Client: The target is a bacterial HicA family toxin, part of a toxin-antitoxin addiction module. My starting design is an 87-residue minibinder.

Target sequence: MWSQLKNLTADELISALLKDGWRPDEASKSAIRGYIKSGSPNVRVTIHYHPKKTFGPNLLKALLADIGWAINDLKRLKLIK

Starting design: MDPGFVVRILALLREGRITADEARRIIEGVDAEDLRRGARALVRSALGQSLSPAIRNDIRSAVRYFGVDDDDSRRDFLEVLLAAARQ

Backbone model:
Amino acid sequence: MWSQLKNLTADELISALLKDGWRPDEASKSAIRGYIKSGSPNVRVTIHYHPKKTFGPNLLKALLADIGWAINDLKRLKLIK
Amino acid sequence: MDPGFVVRILALLREGRITADEARRIIEGVDAEDLRRGARALVRSALGQSLSPAIRNDIRSAVRYFGVDDDDSRRDFLEVLLAAARQ
């Protein structure tokens, strides 16, 4: 799993969030990008947008947990095979 | 460092008693573990509990970036504090 994700960029992560029904928080037009998914409860995550940077393994694991994606979600969103 | 320092920075920013540049210099001089402790203390504080859910989530998210990307994480955290101060 990590070998397939080690080159994931903020642009690719954000694209996957949008595909998964997350919507941008309009108040987040700086490097601090909030995304909200409606539900019970609503969930908000924040991506620090720095183009060309990738995520380290501990940070990415924490972000994926905050987003709530498991392996099946990663496959569905084409982030892993 | 006293974990309350982040609460004090936010309060001073909100009151107009320090500038963004002064806050930046303080944050730049603090190591990642102290930043994590300070940000966590802010979330738990009365001041932090009064902030919008979006800002509180941004503070919690910032904790994950300290120590991974030192300069960017500090600049990003300053942006969160400035947004919080405007509330």

What does the site look like?

Consultant: It spans the target's strands, neighbouring loops and a helical surface, and the binder meets it mainly with helices 5 and 6. All structures and outcomes here are computed rather than measured, so they are plausible but unconfirmed. Each variant is compared with the parent, meaning the best design so far.

Client: What does A32→S do? This binder alanine, in helix 3, has no steady contact with the target.

Consultant: The variant ranks worse, and the model cannot place it confidently on the target. Contacts don't explain that, though serine favors helices less than alanine and may unsettle the fold.

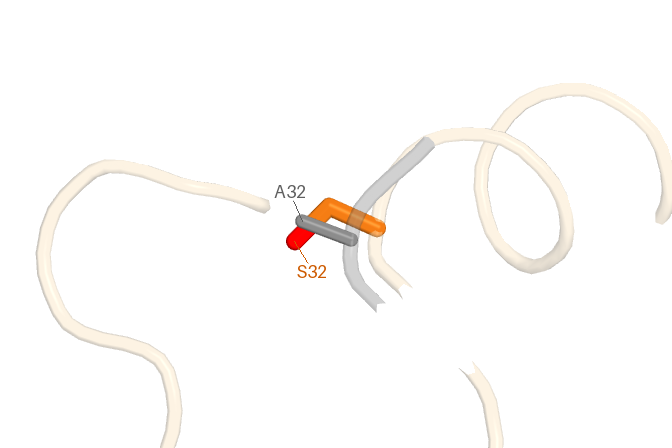
A32→S, with no target residue near enough to draw; close-ups show the old side chain in gray, the new one in orange and target residues in blue. Each close-up shows one of several predicted models, with close polar atoms joined by dashes; the text goes by what most predictions agree on, which may be fewer bonds.

Client: How about D72→N in helix 6? The aspartate rests against the target's H50 and forms a salt bridge with its K53.

Consultant: The prediction is about level, so the parent stays. Asparagine has a similar shape and still lies against H50, but without the charge it loses the salt bridge. This parent seems to tolerate that loss.

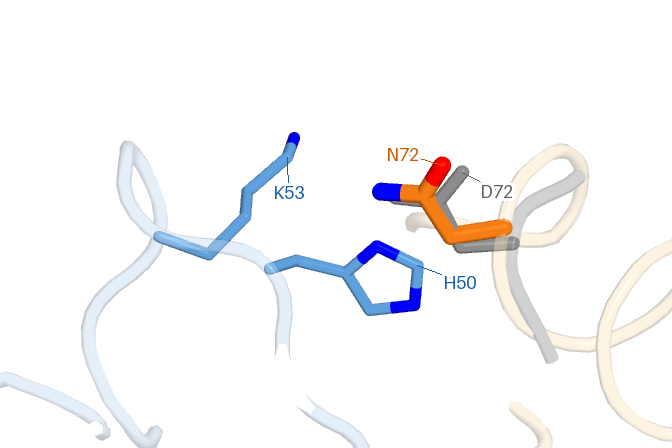
D72→N beside target H50 and K53.

Client: And V80→P? That valine, also in helix 6, sits against the target's I32.

Consultant: It underperforms in silico, and no reliable pose emerges. Proline lacks the backbone NH needed for a helical hydrogen bond, so it probably distorts a helix that faces the target.

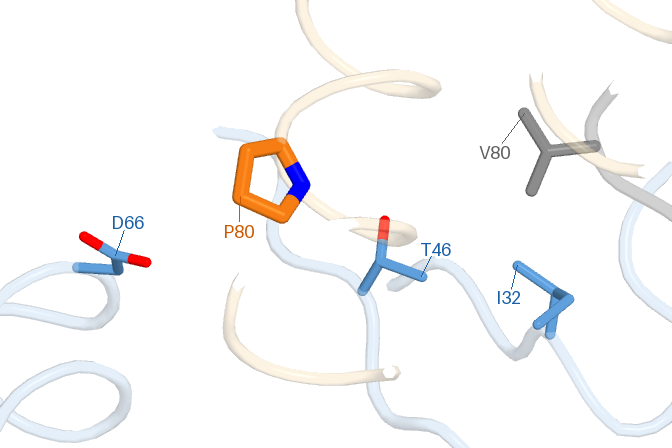
V80→P laid onto the parent's pose, with target I32, T46 and D66.

Client: Next door is E79→D. The glutamate hydrogen-bonds to the target's S30 and touches both S30 and I32.

Consultant: The two rank about the same, and the parent is retained. Aspartate, one carbon shorter, makes no steady target contact, and the binder's N57 also leaves the target's R44. Those contacts appear dispensable here.

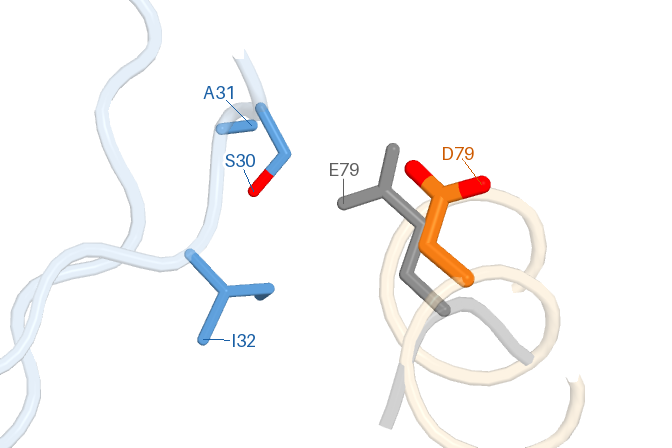
E79→D with target S30, A31 and I32.

Client: What about D58→S in helix 5? The aspartate touches the target's I32, forms a salt bridge with R44 and hydrogen-bonds to T46.

Consultant: This one is inferior by the score, with an uncertain placement on the target. Serine is shorter and neutral, so it probably cannot replace a carboxylate that reaches T46 beside a positive arginine.

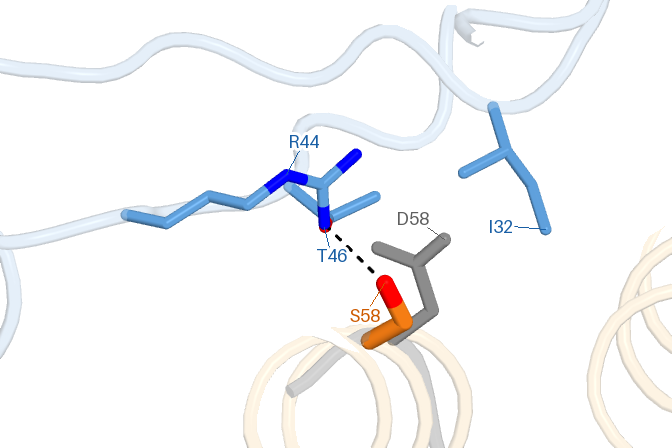
D58→S with target I32, R44 and T46.

Client: Take D76→Q, in helix 6. The aspartate lies against the target's I32, H48 and H50, and hydrogen-bonds to both histidines.

Consultant: It comes out behind in the prediction, and the model finds no convincing arrangement. Glutamine is longer and uncharged, which likely suits the space by the histidines less well than a compact carboxylate.

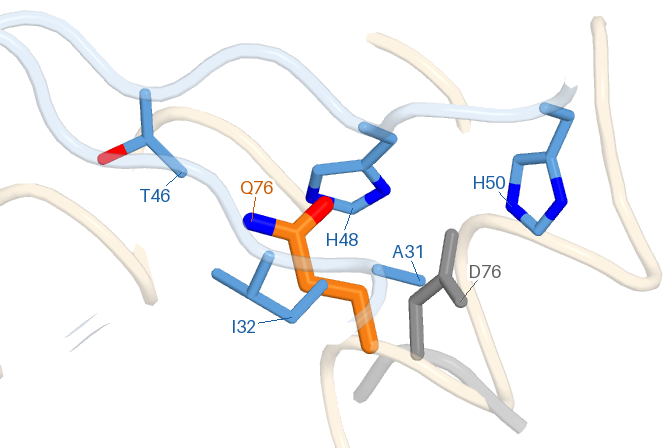
D76→Q laid onto the parent's pose, with target A31, I32, T46, H48 and H50.

Client: What happens with V80→I, at the valine that contacts the target's I32?

Consultant: The variant outperforms the parent in silico and takes its place. Isoleucine meets the same target residue, and its extra carbon plausibly makes that hydrophobic contact snugger.

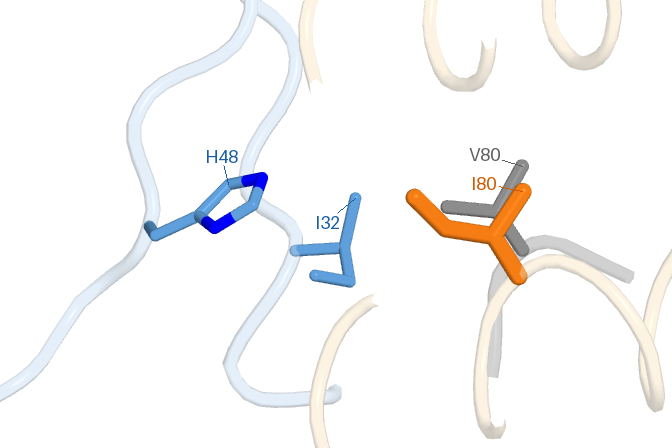
V80→I near target I32 and H48.

Client: With I80 in place, what does D58→R do to the aspartate facing the target's I32, R44 and T46?

Consultant: It ranks worse. The arginine lies against the target's R44, bringing positive charges together, and the binder shifts. Binder Y65 gains contact with T46 and binder D69 hydrogen-bonds to H48, but N57 loses its bond to T46, and D72 slips off H50 and K53. Repulsion likely drives the rearrangement.

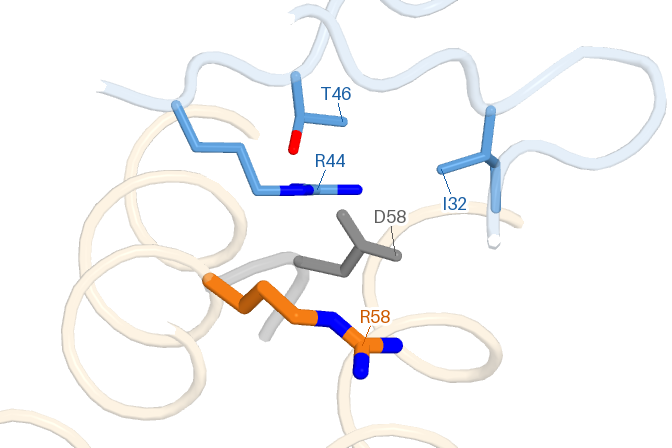
D58→R with target I32, R44 and T46.

Client: How does A32→S fare on this parent? The binder's alanine still has no steady target contact.

Consultant: It underperforms the parent in silico. The serine makes no steady contact either, so the interface offers no explanation. A cost within helix 3 would fit both results at this position.

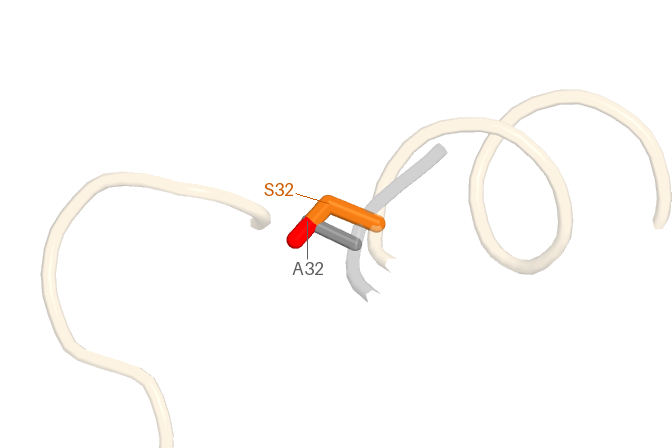
A32→S, with no target residue close enough to be drawn.

Client: Consider I55→K in helix 5. The isoleucine has no lasting contact with the target.

Consultant: This variant comes out far ahead in the prediction and becomes the parent. The lysine only grazes the target's E26, which is little contact for so large a gain. A long, positive side chain near that acidic loop residue may provide attraction that isoleucine cannot.

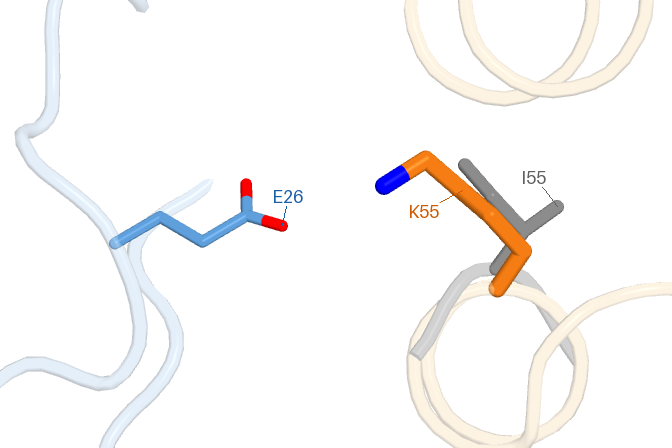
I55→K near target E26.

Client: The parent now carries K55 and I80. What about D58→R here, where the aspartate touches the target's I32 and hydrogen-bonds to T46?

Consultant: It is far inferior by the score. Arginine again crowds the like-charged R44 and the pose moves. Binder D69 gains hydrogen bonds to the target's H48 and H50, while binder N57 loses its hold on R44 and T46. The new bonds apparently cannot make up for the disruption along the strand.

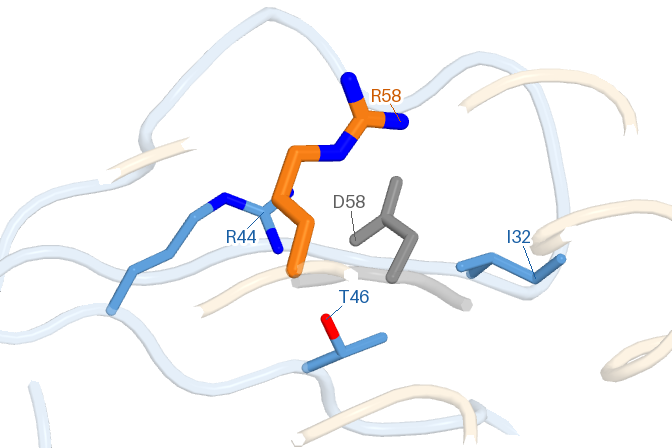
D58→R alongside target I32, R44 and T46.

Client: And D76→N, at the aspartate that touches the target's I32 and bonds to H48 and H50?

Consultant: The mutation is expected to reduce affinity greatly. Asparagine keeps the I32 contact and the bond to H48 but loses H50, and the binder's D70 loses a salt bridge with the target's K53. Since the size hardly changes, the carboxylate itself seems to matter: both its oxygens accept hydrogen bonds, whereas an amide swaps one for a donor.

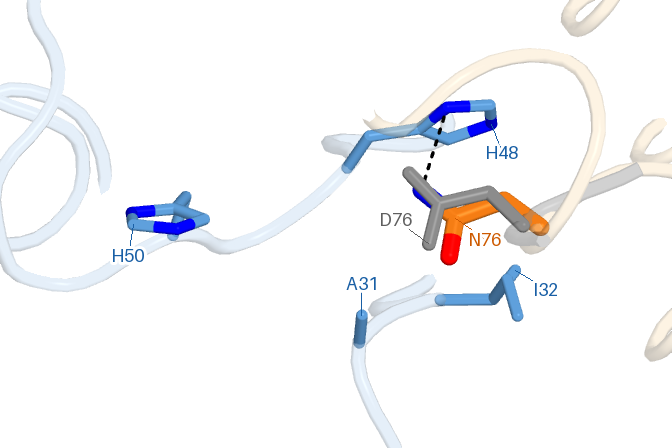
D76→N with target A31, I32, H48 and H50.

Client: What does D72→G do? The aspartate still leans on the target's H50 and pairs with K53.

Consultant: It ranks far worse, with no dependable pose. Glycine removes the side chain that makes those contacts and may also loosen helix 6.

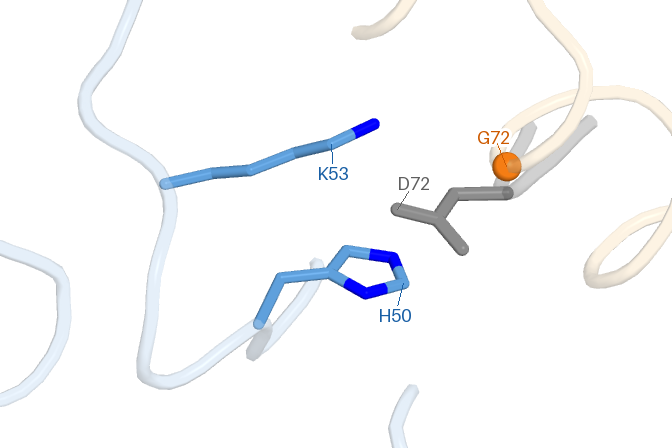
D72→G with target H50 and K53.

Client: And D72→N on this parent, replacing the same partner of H50 and K53?

Consultant: Here it comes out behind in the prediction. Asparagine stays against H50, but the target's K53 loses its salt bridges to both position 72 and the binder's D70. The mutation makes little difference in the starting design, so the value of this charge seems to depend on the rest of the interface.

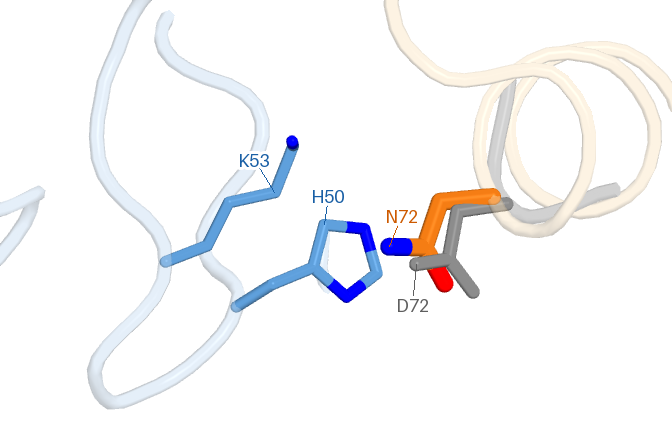
D72→N next to target H50 and K53.

Client: How about D72→S, at that same contact with H50 and K53?

Consultant: The variant underperforms by a wide margin in silico. Serine touches H50 and even hydrogen-bonds to K53, while binder N57 loses its bond to the target's T46. A short, neutral hydroxyl is probably a poor substitute for the charge pair.

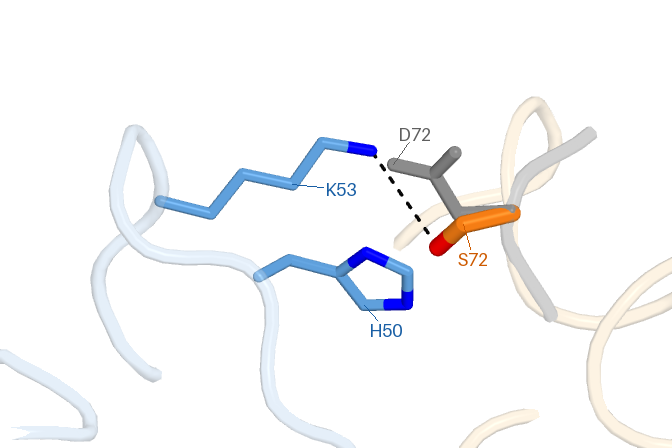
D72→S with target H50 and K53.

Client: What about Y65→N in helix 5? The tyrosine hydrogen-bonds to the backbone of the target's H48 and nestles against H48, L59 and L63.

Consultant: A large reduction in affinity is predicted. Asparagine still touches and hydrogen-bonds to H48, but the leucine contacts vanish, and binder N57 comes off the target's R44. Tyrosine likely suits this spot because its ring covers hydrophobic surface while its hydroxyl can reach the strand.

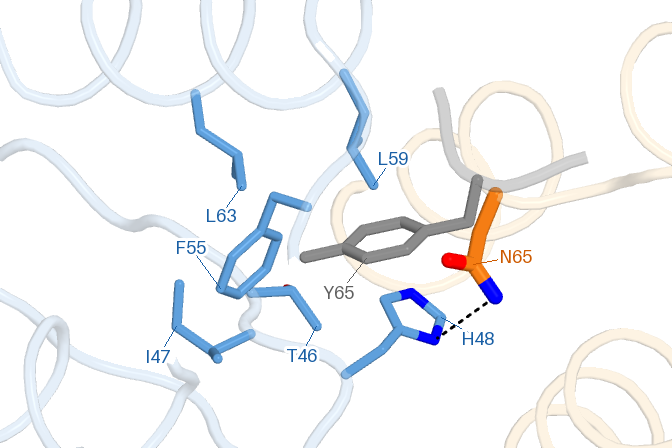
Y65→N with target T46, I47, H48, F55, L59 and L63.

Client: What does D72→L do, in place of the aspartate against the target's H50 and K53?

Consultant: It is much inferior by the score. Leucine loses both partners and merely brushes the target's I32 and H48, and binder N57 loses contact with R44. Hydrophobic bulk appears ill suited to this polar, positively charged patch.

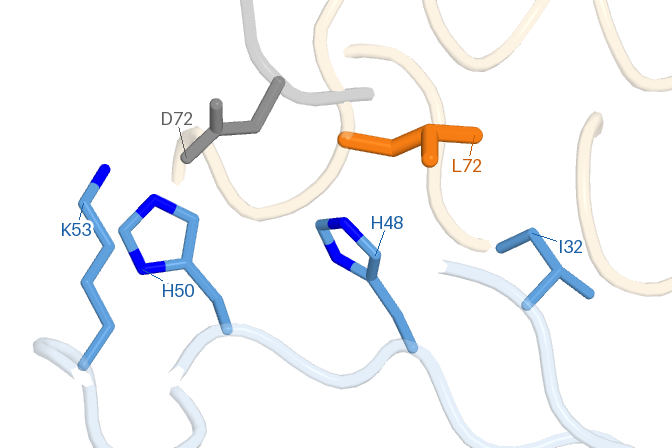
D72→L with target I32, H48, H50 and K53.

Client: And D76→Q on the current parent, where the aspartate meets the target's I32 and bonds to both histidines?

Consultant: It falls far behind in the prediction, and its position on the target is unresolved. Together with the asparagine result, this suggests that a neutral amide of either length cannot stand in for the aspartate.

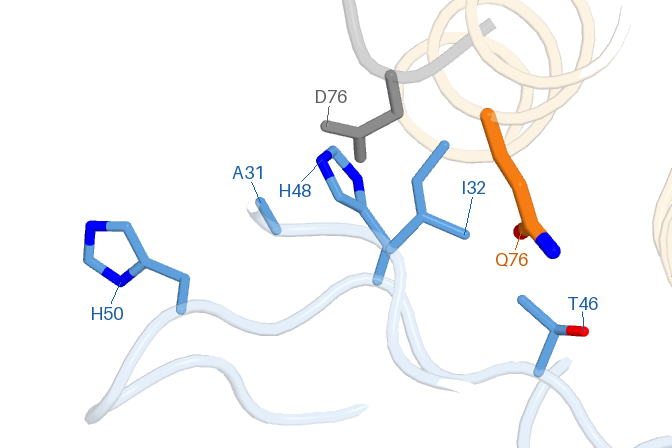
D76→Q laid onto the parent's pose, with target A31, I32, T46, H48 and H50.

Client: What about Q49→R in helix 4? The glutamine makes no steady contact with the target.

Consultant: The variant ranks better and becomes the parent. Arginine has no steady target contact either, so the contacts leave the gain unexplained. An effect on the binder's own helix or overall charge is possible.

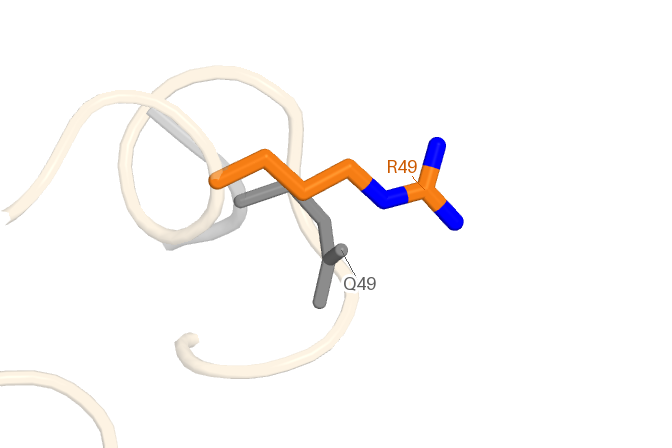
Q49→R, with no target residue close enough to be drawn.

Client: Which design is best overall?

Consultant: The one carrying V80→I, I55→K and Q49→R. It ranks far better than the starting design, and its interface is predicted with confidence.

Final design: MDPGFVVRILALLREGRITADEARRIIEGVDAEDLRRGARALVRSALGRSLSPAKRNDIRSAVRYFGVDDDDSRRDFLEILLAAARQ

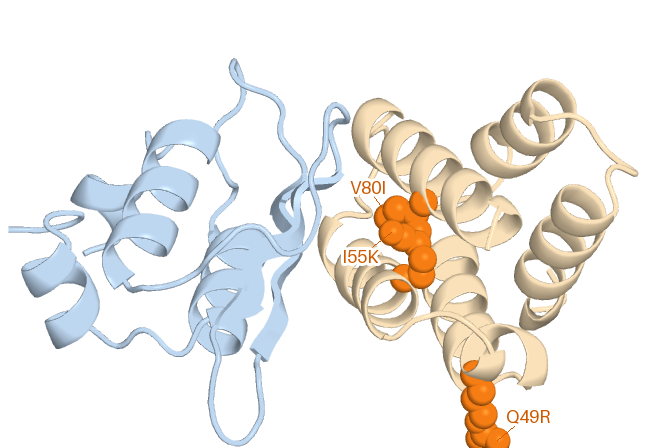
The whole final complex, with the target in pale blue, the binder in pale orange and the side chains that differ from the start as orange spheres.

Client: So what does this target want from a binder?

Consultant: The predictions favor short acidic side chains at three binder positions. D58 bonds to the target's T46 near R44, D76 bonds to H48 and H50, and D72 pairs with K53. They also favor tyrosine at 65, spanning the strand backbone and L59 and L63, and isoleucine at 80 against the target's I32. Lysine at 55 brings a large gain and forms a salt bridge with E26 in the final model.

Binder N57, R64 and D70 add contacts with the target's T46, D66 and K53 respectively, though no variant tests them directly. Position 79 tolerates a shorter acid in the starting design. Away from the interface, alanine is favored over serine at 32 and arginine over glutamine at 49, for unclear reasons.

The predictions argue against arginine or serine at 58, neutral amides at 76, a small polar residue at 65 and proline at 80. They also disfavor giving up the charge at 72, where even asparagine falls behind once K55 and I80 are present.